Interviewer: We start with a 94-residue minibinder against the ATP synthase epsilon chain from Acidobacteriota.

The target is: MEPGQLTLTVVTPERAVVEGVACDSVRLPTERGEIGILPGHTPLVALLGVGVVTWKDGKTQGSVAVRNGFVEVGSDAVRVLADLAASPETVDASAAAAERGDAERRRGQVVGDEQLDAVNEDAVWAESRLALVSSAPPRSR

The starting design is: SEVERYEKLVKELGGDPEVNKELLERLKELVENKADREEIIKILGLFFLSLRKSDDSEETERIKFELYRVIKKIGKNPDDIVYLASKLVIILNQ

Modelled complex:
């Protein structure tokens, strides 16, 4: 591993979604907000939130959507242990848009704060997957 | 007692995938049955020690991921969950 780089791994119980990619930085959602990780970051453990994990390697970058779990940060490694994850290649935009619409309808029917939090989480999960494909390949010339 | 049995098992065979699987399943059972927190924490601690003796195989990583999910159910609140998970990370890096 080159000095000044991180290795990012994102796994779910079923499979590895990101397999040890070298990168200069990682941004990821935690329960307390989005955080950025650079090489040499102090070790920590955090609760993964719902949103998009992004990483950069020079001019290139990648992203995956995640929903809940854990983040392990070591000196030169970031391991995301996600309950659910989706890569851009696997996103079904129509299904995610339908899920977002369903969450919005349920939001108008929710009575308690805990039910509202759950519906908002569903909305953010759908929005996170849609965000992966918002940078879809350029339209035909 | 059950704790003493597991203490001996971990001392003699800690790190063995079958020992790790047994500890994981027992821990899940204790959590599901809402056993006393002290008992759950004792078994959790023994599991940490067994994992420290474990190899870096994919099986061990899968077991560790399942343990993180169980820790999420053991913790009283988000800070407690992070505390318990942090102890695992500390032990594994020793």
């Amino acid at each position: 591993m080159e000095p000044g780089q991180l290795t990012l791994t994102v796994v779910t119980p079923e499979r590895a979604v990101v397999e040890g990619v070298a990168c200069d930085s990682v941004r990821l959602p935690t329960e307390r907000g989005e955080i950025g990780i650079l090489p040499g970051h102090t070790p920590l453990v955090a609760l993964l939130g719902v949103g998009v994990v992004t990483w950069k390697d020079g001019k290139t970058q990648g992203s995956v959507a995640v929903r809940n779990g854990f983040v392990e940060v070591g000196s030169d490694a970031v391991r995301v242990l996600a309950d659910l994850a989706a890569s851009p290649e696997t996103v079904d935009a129509s299904a995610a848009a339908a899920e977002r619409g369903d969450a919005e309808r349920r939001r108008g029917q929710v009575v308690g704060d805990e039910q509202l939090d759950a519906v908002n989480e569903d909305a953010v999960w759908a929005e996170s997957r849609l965000a992966l494909v918002s940078s879809a390949p350029p339209r035909s010339r | 007692s059950e704790v003493e049995r597991y203490e001996k098992l971990v001392k003699e065979l800690g790190g063995d995938p079958e020992v790790n699987k047994e500890l994981l399943e027992r821990l899940k059972e204790l959590v599901e049955n809402k056993a006393d927190r002290e008992e759950i924490i004792k078994i959790l601690g023994l599991f940490f020690l067994s994992l420290r003796k474990s190899d870096d195989s994919e099986e061990t990583e899968r077991i560790k991921f399942e343990l993180y999910r169980v820790i999420k159910k053991i913790g009283k609140n988000p800070d407690d969950i992070v505390y318990l998970a942090s102890k695992l990370v500390i032990i594994l890096n020793q």

How does it sit?

Designer: Its fourth and fifth helices lie across the target's strands. Binder F65 rests on target T12, P13 and L81, while binder Y68, K72, I81 and A85 surround target F70. Salt bridges reach target R32, R79 and D83. Every structure and outcome here is computed, and none is measured.

Interviewer: The best design so far is our template. Does swapping K to R at position 72 and A to K at 85 improve binding?

Designer: No, predicted binding is far worse. Binder K72 pairs with target D83, and both original residues touch target F70. Lysine may be too bulky at 85, but the variant has no reliable pose to confirm that.

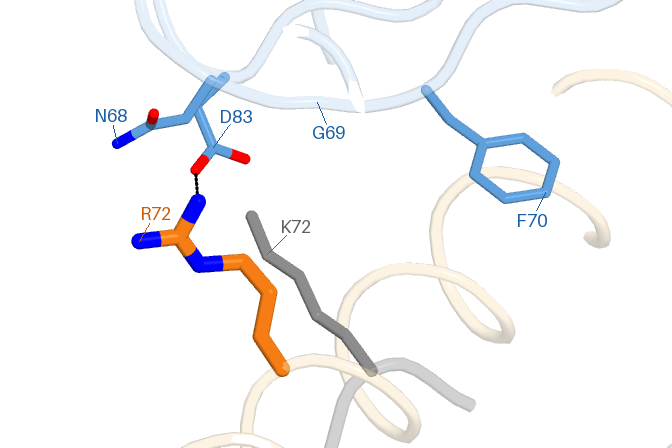
K to R at 72 near target F70 and D83, with the old side chain gray, the new orange and target residues blue. These views use one predicted model apiece and draw its polar contacts as dashes; the text goes by what most predictions agree on, which may be fewer bonds.

Interviewer: Characterise the effect of R to N at position 69 with P to D at 78.

Designer: Strongly unfavourable in the prediction, with no convincing placement. Asparagine lacks the charge that binder R69 offers target D83. Binder P78 only grazes target E31 and L47, though an aspartate there might repel E31.

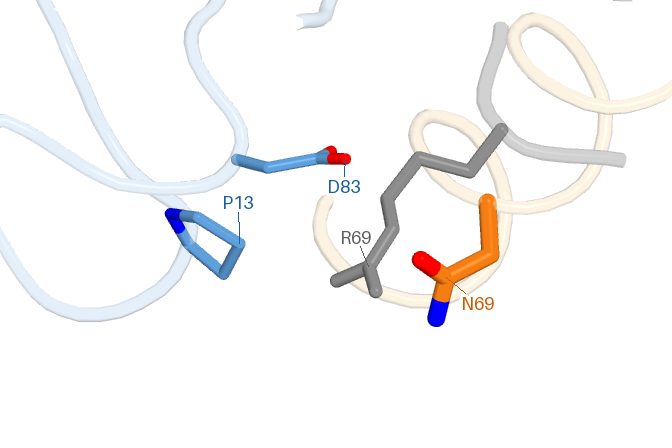
R to N at 69, beside target P13 and D83.

Interviewer: Do F to S at position 65 and Y to H at 68 make a better or a worse binder?

Designer: A worse one, as modelled, and its pose is uncertain. Both original rings touch target L81, and the tyrosine hydrogen-bonds to target E72. Smaller polar residues probably cover this surface poorly.

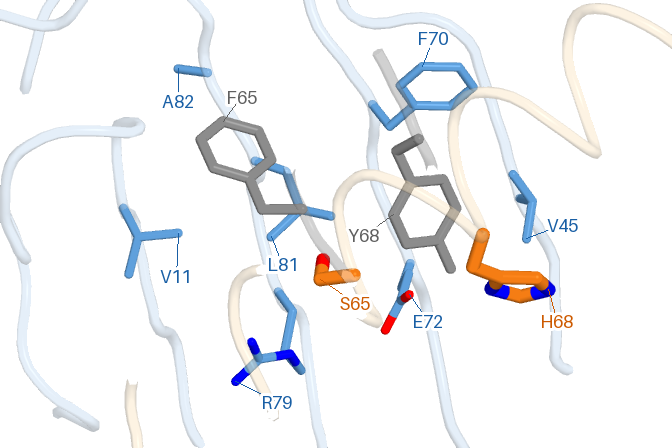
F to S at 65 and Y to H at 68, overlaid on the template's pose near target F70, E72 and L81.

Interviewer: Do K to L at position 72 and I to V at 81 render the binder less effective?

Designer: Yes, far less, by prediction. Leucine cannot form the salt bridge to target D83, and valine shortens a side chain touching target F70. Without a dependable pose, either could be responsible.

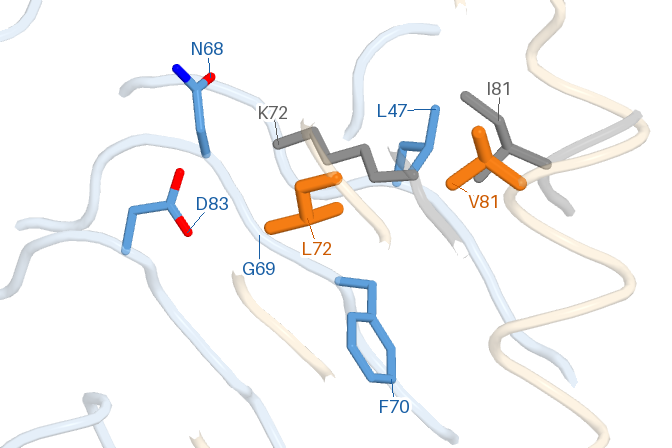
K to L at 72 and I to V at 81, near target F70 and D83.

Interviewer: Does Y to W at position 68 with K to N at 72 improve binding?

Designer: No, computed binding is much worse, and no clear pose emerges. Tryptophan may crowd the tyrosine's place against target F70, E72 and L81, while asparagine removes the charge facing target D83.

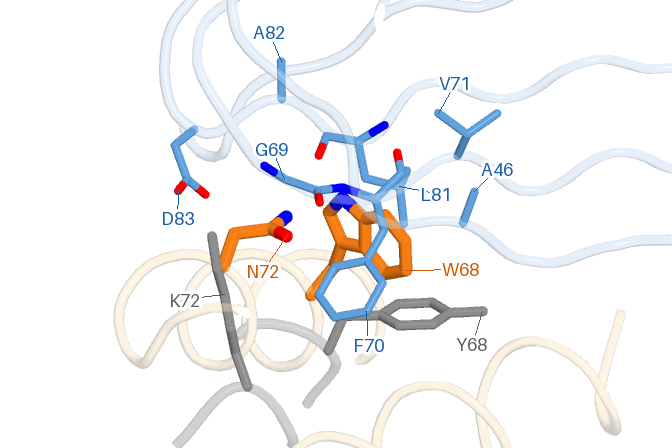
Y to W at 68 and K to N at 72, overlaid on the template's pose near target F70, L81 and D83.

Interviewer: What is the effect of K to N at position 64 with K to Q at 72?

Designer: Very unfavourable: predicted binding suffers and the placement is unresolved. Neutralising binder K64 might ease repulsion from target R79, but neutralising binder K72 sacrifices its bridge to target D83.

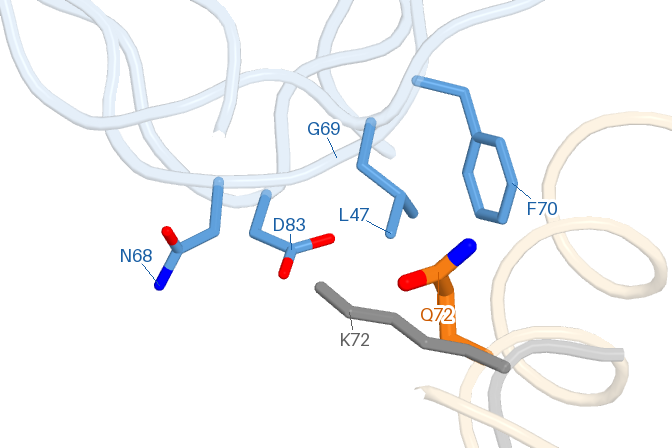
K to Q at 72, overlaid on the template's pose near target F70 and D83.

Interviewer: Is the binder better or worse with F to V at position 65 and R to K at 69?

Designer: Far worse, the prediction says, with no trustworthy pose. Valine probably cannot span target T12, P13 and L81 as the ring does. Lysine keeps its charge but may reach target D83 less well.

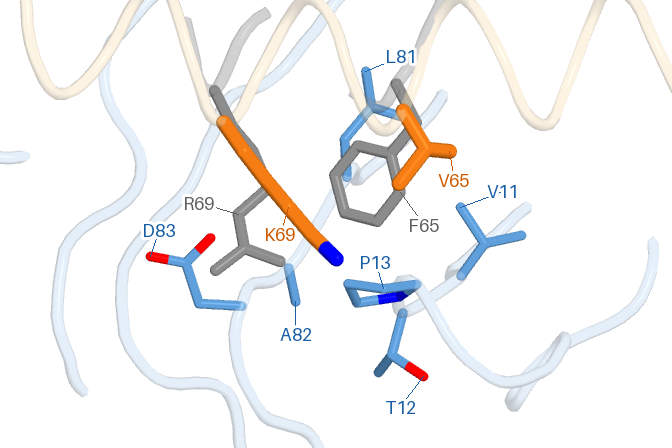
F to V at 65 and R to K at 69, overlaid on the template's pose near target P13, L81 and D83.

Interviewer: Do F to E at position 65 and D to K at 79 make it less effective?

Designer: Yes, expected binding falls steeply. The pose is unsettled, but the old contacts suggest two problems: a charge on the greasy patch at target P13 and L81, and a lysine facing target R32, the aspartate's former partner.

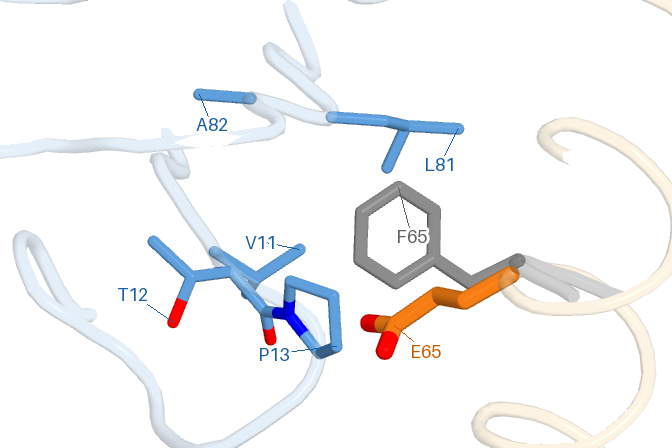
F to E at 65, overlaid on the template's pose near target T12, P13 and L81.

Interviewer: Does Y to Q at position 68 with P to A at 78 improve binding?

Designer: No, modelled binding is far worse, without a credible placement. Glutamine offers no ring to target F70 and L81. The proline makes little contact, though it may help shape the binder's fifth helix.

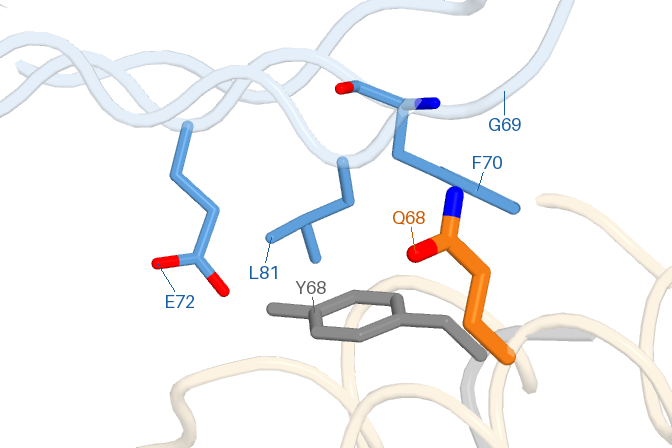
Y to Q at 68, overlaid on the template's pose near target F70, E72 and L81.

Interviewer: Characterise D to Y at position 79 with V to Y at 82.

Designer: Predicted binding suffers badly. The charge pairing with target R32 goes, and tyrosine may be too large where valine meets target L47. No firm pose is available to check this.

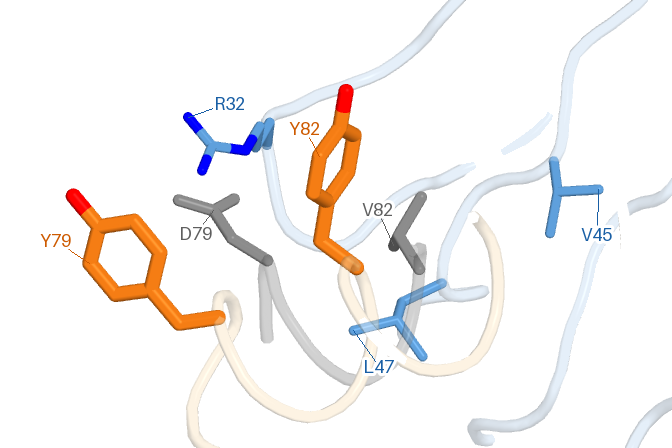
D to Y at 79 and V to Y at 82, overlaid on the template's pose near target R32, V45 and L47.

Interviewer: Better or worse with K to R at position 72 and V to T at 89?

Designer: Worse, as computed, with an uncertain pose. Arginine changes the shape presented to target F70 and D83, and threonine adds polarity where valine touches target V45 and E72. The starting design remains the template.

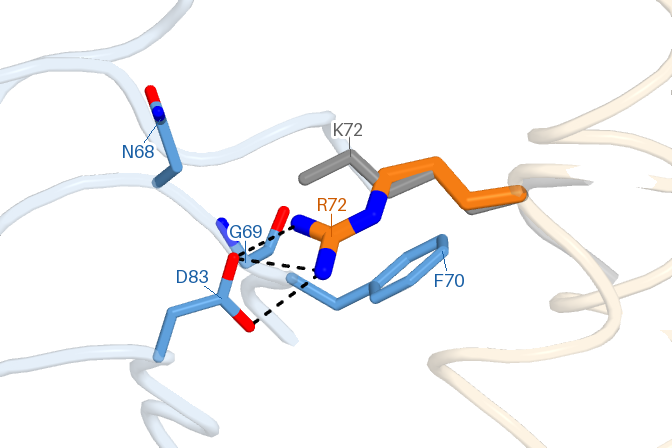
K to R at 72, beside target G69, F70 and D83.

Interviewer: Do E to D at position 61 and Y to F at 68 render it less effective?

Designer: No, it is predicted to be far more effective, and both swaps enter the template. The pose shifts. Binder D61 keeps the bridge to target R79 and adds contact with L81. Lacking the hydroxyl that bonded to target E72, the ring at 68 now lies against target L47, N68, G69, F70 and D83.

Binder F48, R52 and D56 gain contacts with target V45, P43 and R79 respectively. Binder K72 and I81 leave target F70, and the K72 salt bridge breaks. Losing the hydroxyl may allow this reseating, but neither swap is tested alone.

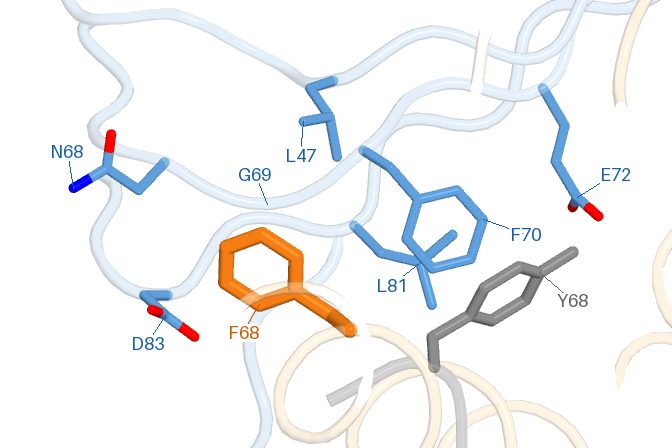
Y to F at 68, among target L47, F70, E72 and D83.

Interviewer: On this template, does R to K at position 69 with D to M at 79 improve binding?

Designer: No, predicted binding is far worse. Methionine touches target E31 and L47 but gives up the bridge to R32. Binder R69 only brushes the target, and the lysine finds no lasting contact. Binder K72 regains its bridge, but binder I71, V82 and Y83 lose contact with target L47, A46 and R32 respectively, suggesting that this edge loosens.

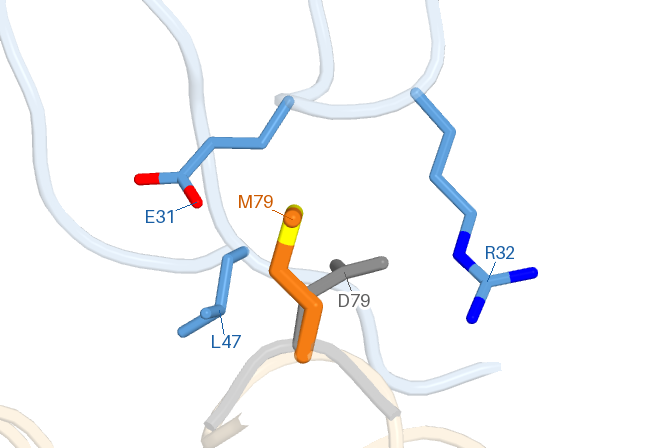
D to M at 79, beside target E31, R32 and L47.

Interviewer: What is the effect of D to T at position 61 with D to H at 79?

Designer: Strongly unfavourable in the model, leaving no reliable pose. These aspartates pair with target R79 and R32 respectively, so the round probably removes an anchor from each side.

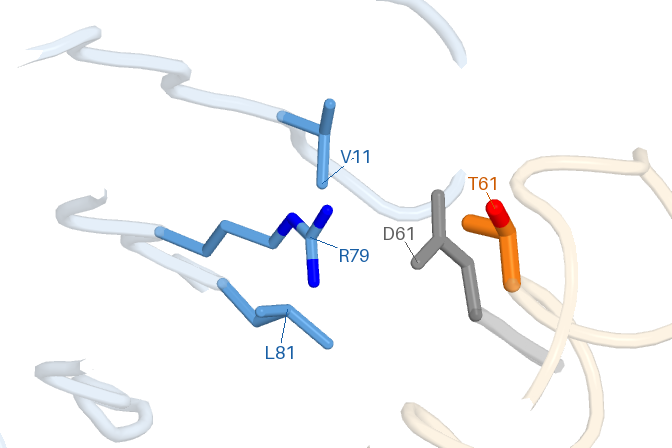
D to T at 61, near target V11, R79 and L81.

Interviewer: Do K to R at position 64 and F to L at 68 give a better or a worse binder?

Designer: A better one, by prediction, and both carry forward. Arginine keeps the lysine's contacts with target F70 and L81 and its bridge to E72, and now also lies against target R79 despite their like charges. Leucine touches just target G69 and F70. Binder K72 recovers its bridge to target D83, while binder D61 leaves target L81. The smaller leucine may make room for that bridge, though the swaps cannot be judged separately.

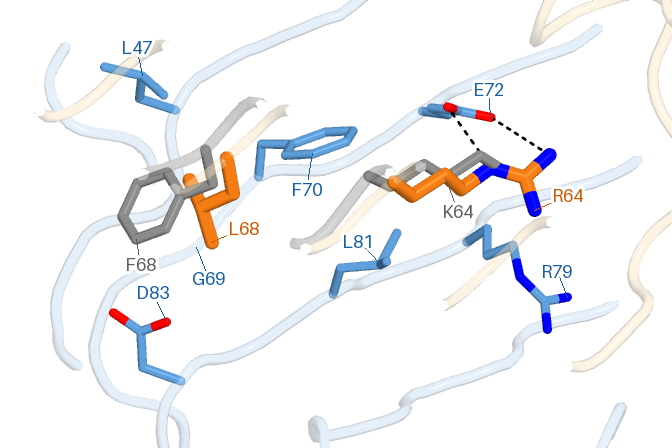
K to R at 64 and F to L at 68, among target G69, F70, E72 and R79.

Interviewer: Do L to F at position 68 and S to I at 86 make it less effective?

Designer: Yes, computed binding is far worse, so the template stays. The ring regains target L47 and N68, and binder D61 and R69 pick up target L81 and D83 respectively. However, isoleucine loses the serine's hydrogen bond to the backbone of target V45, and binder V82 leaves target A46. Since phenylalanine featured in an earlier gain, I suspect the isoleucine, without proof.

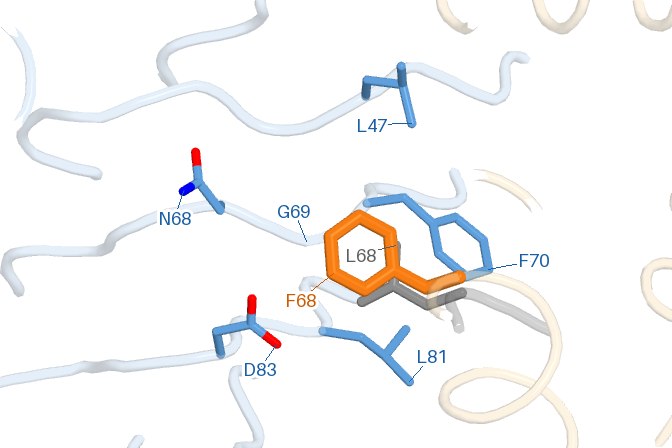
L to F at 68, near target L47, N68, G69 and F70.

Interviewer: Which design is best overall?

Designer: The one with E to D at 61, K to R at 64 and Y to L at 68. It is predicted to bind far better than the start, with a confidently modelled interface.

Its sequence is: SEVERYEKLVKELGGDPEVNKELLERLKELVENKADREEIIKILGLFFLSLRKSDDSEETDRIRFELLRVIKKIGKNPDDIVYLASKLVIILNQ

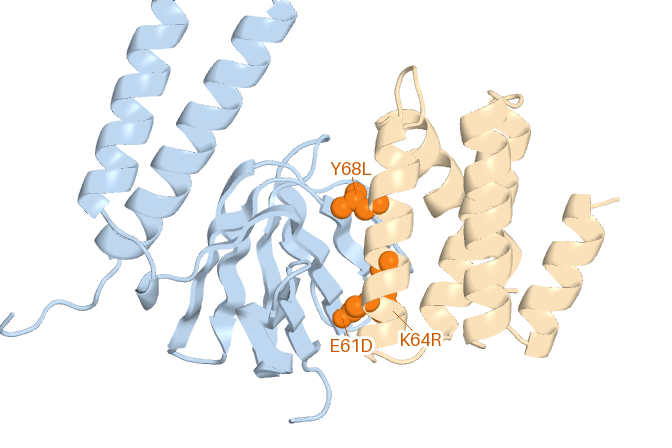
The final complex, with the target pale blue, the binder pale orange and side chains that differ from the start as orange spheres.

Interviewer: What does this target want from a binder?

Designer: The predictions favour a hydrophobic centre: binder F65 over target P13 and L81, leucine or phenylalanine at 68 against target F70, and a compact V82 on target V45 to L47. Around it they favour complementary charges: binder D56 and D61 for target R79, binder R64 for target E72, binder K72 for target D83, and binder D79 and D80 for target R32. A small serine at 86 hydrogen-bonds to the target's backbone.

They disfavour small or charged residues at 65, polar residues or tryptophan at 68, replacing K72 or D79, and extra bulk at 82, 85 or 86. Every round pairs its swaps, so each single-position preference remains an inference.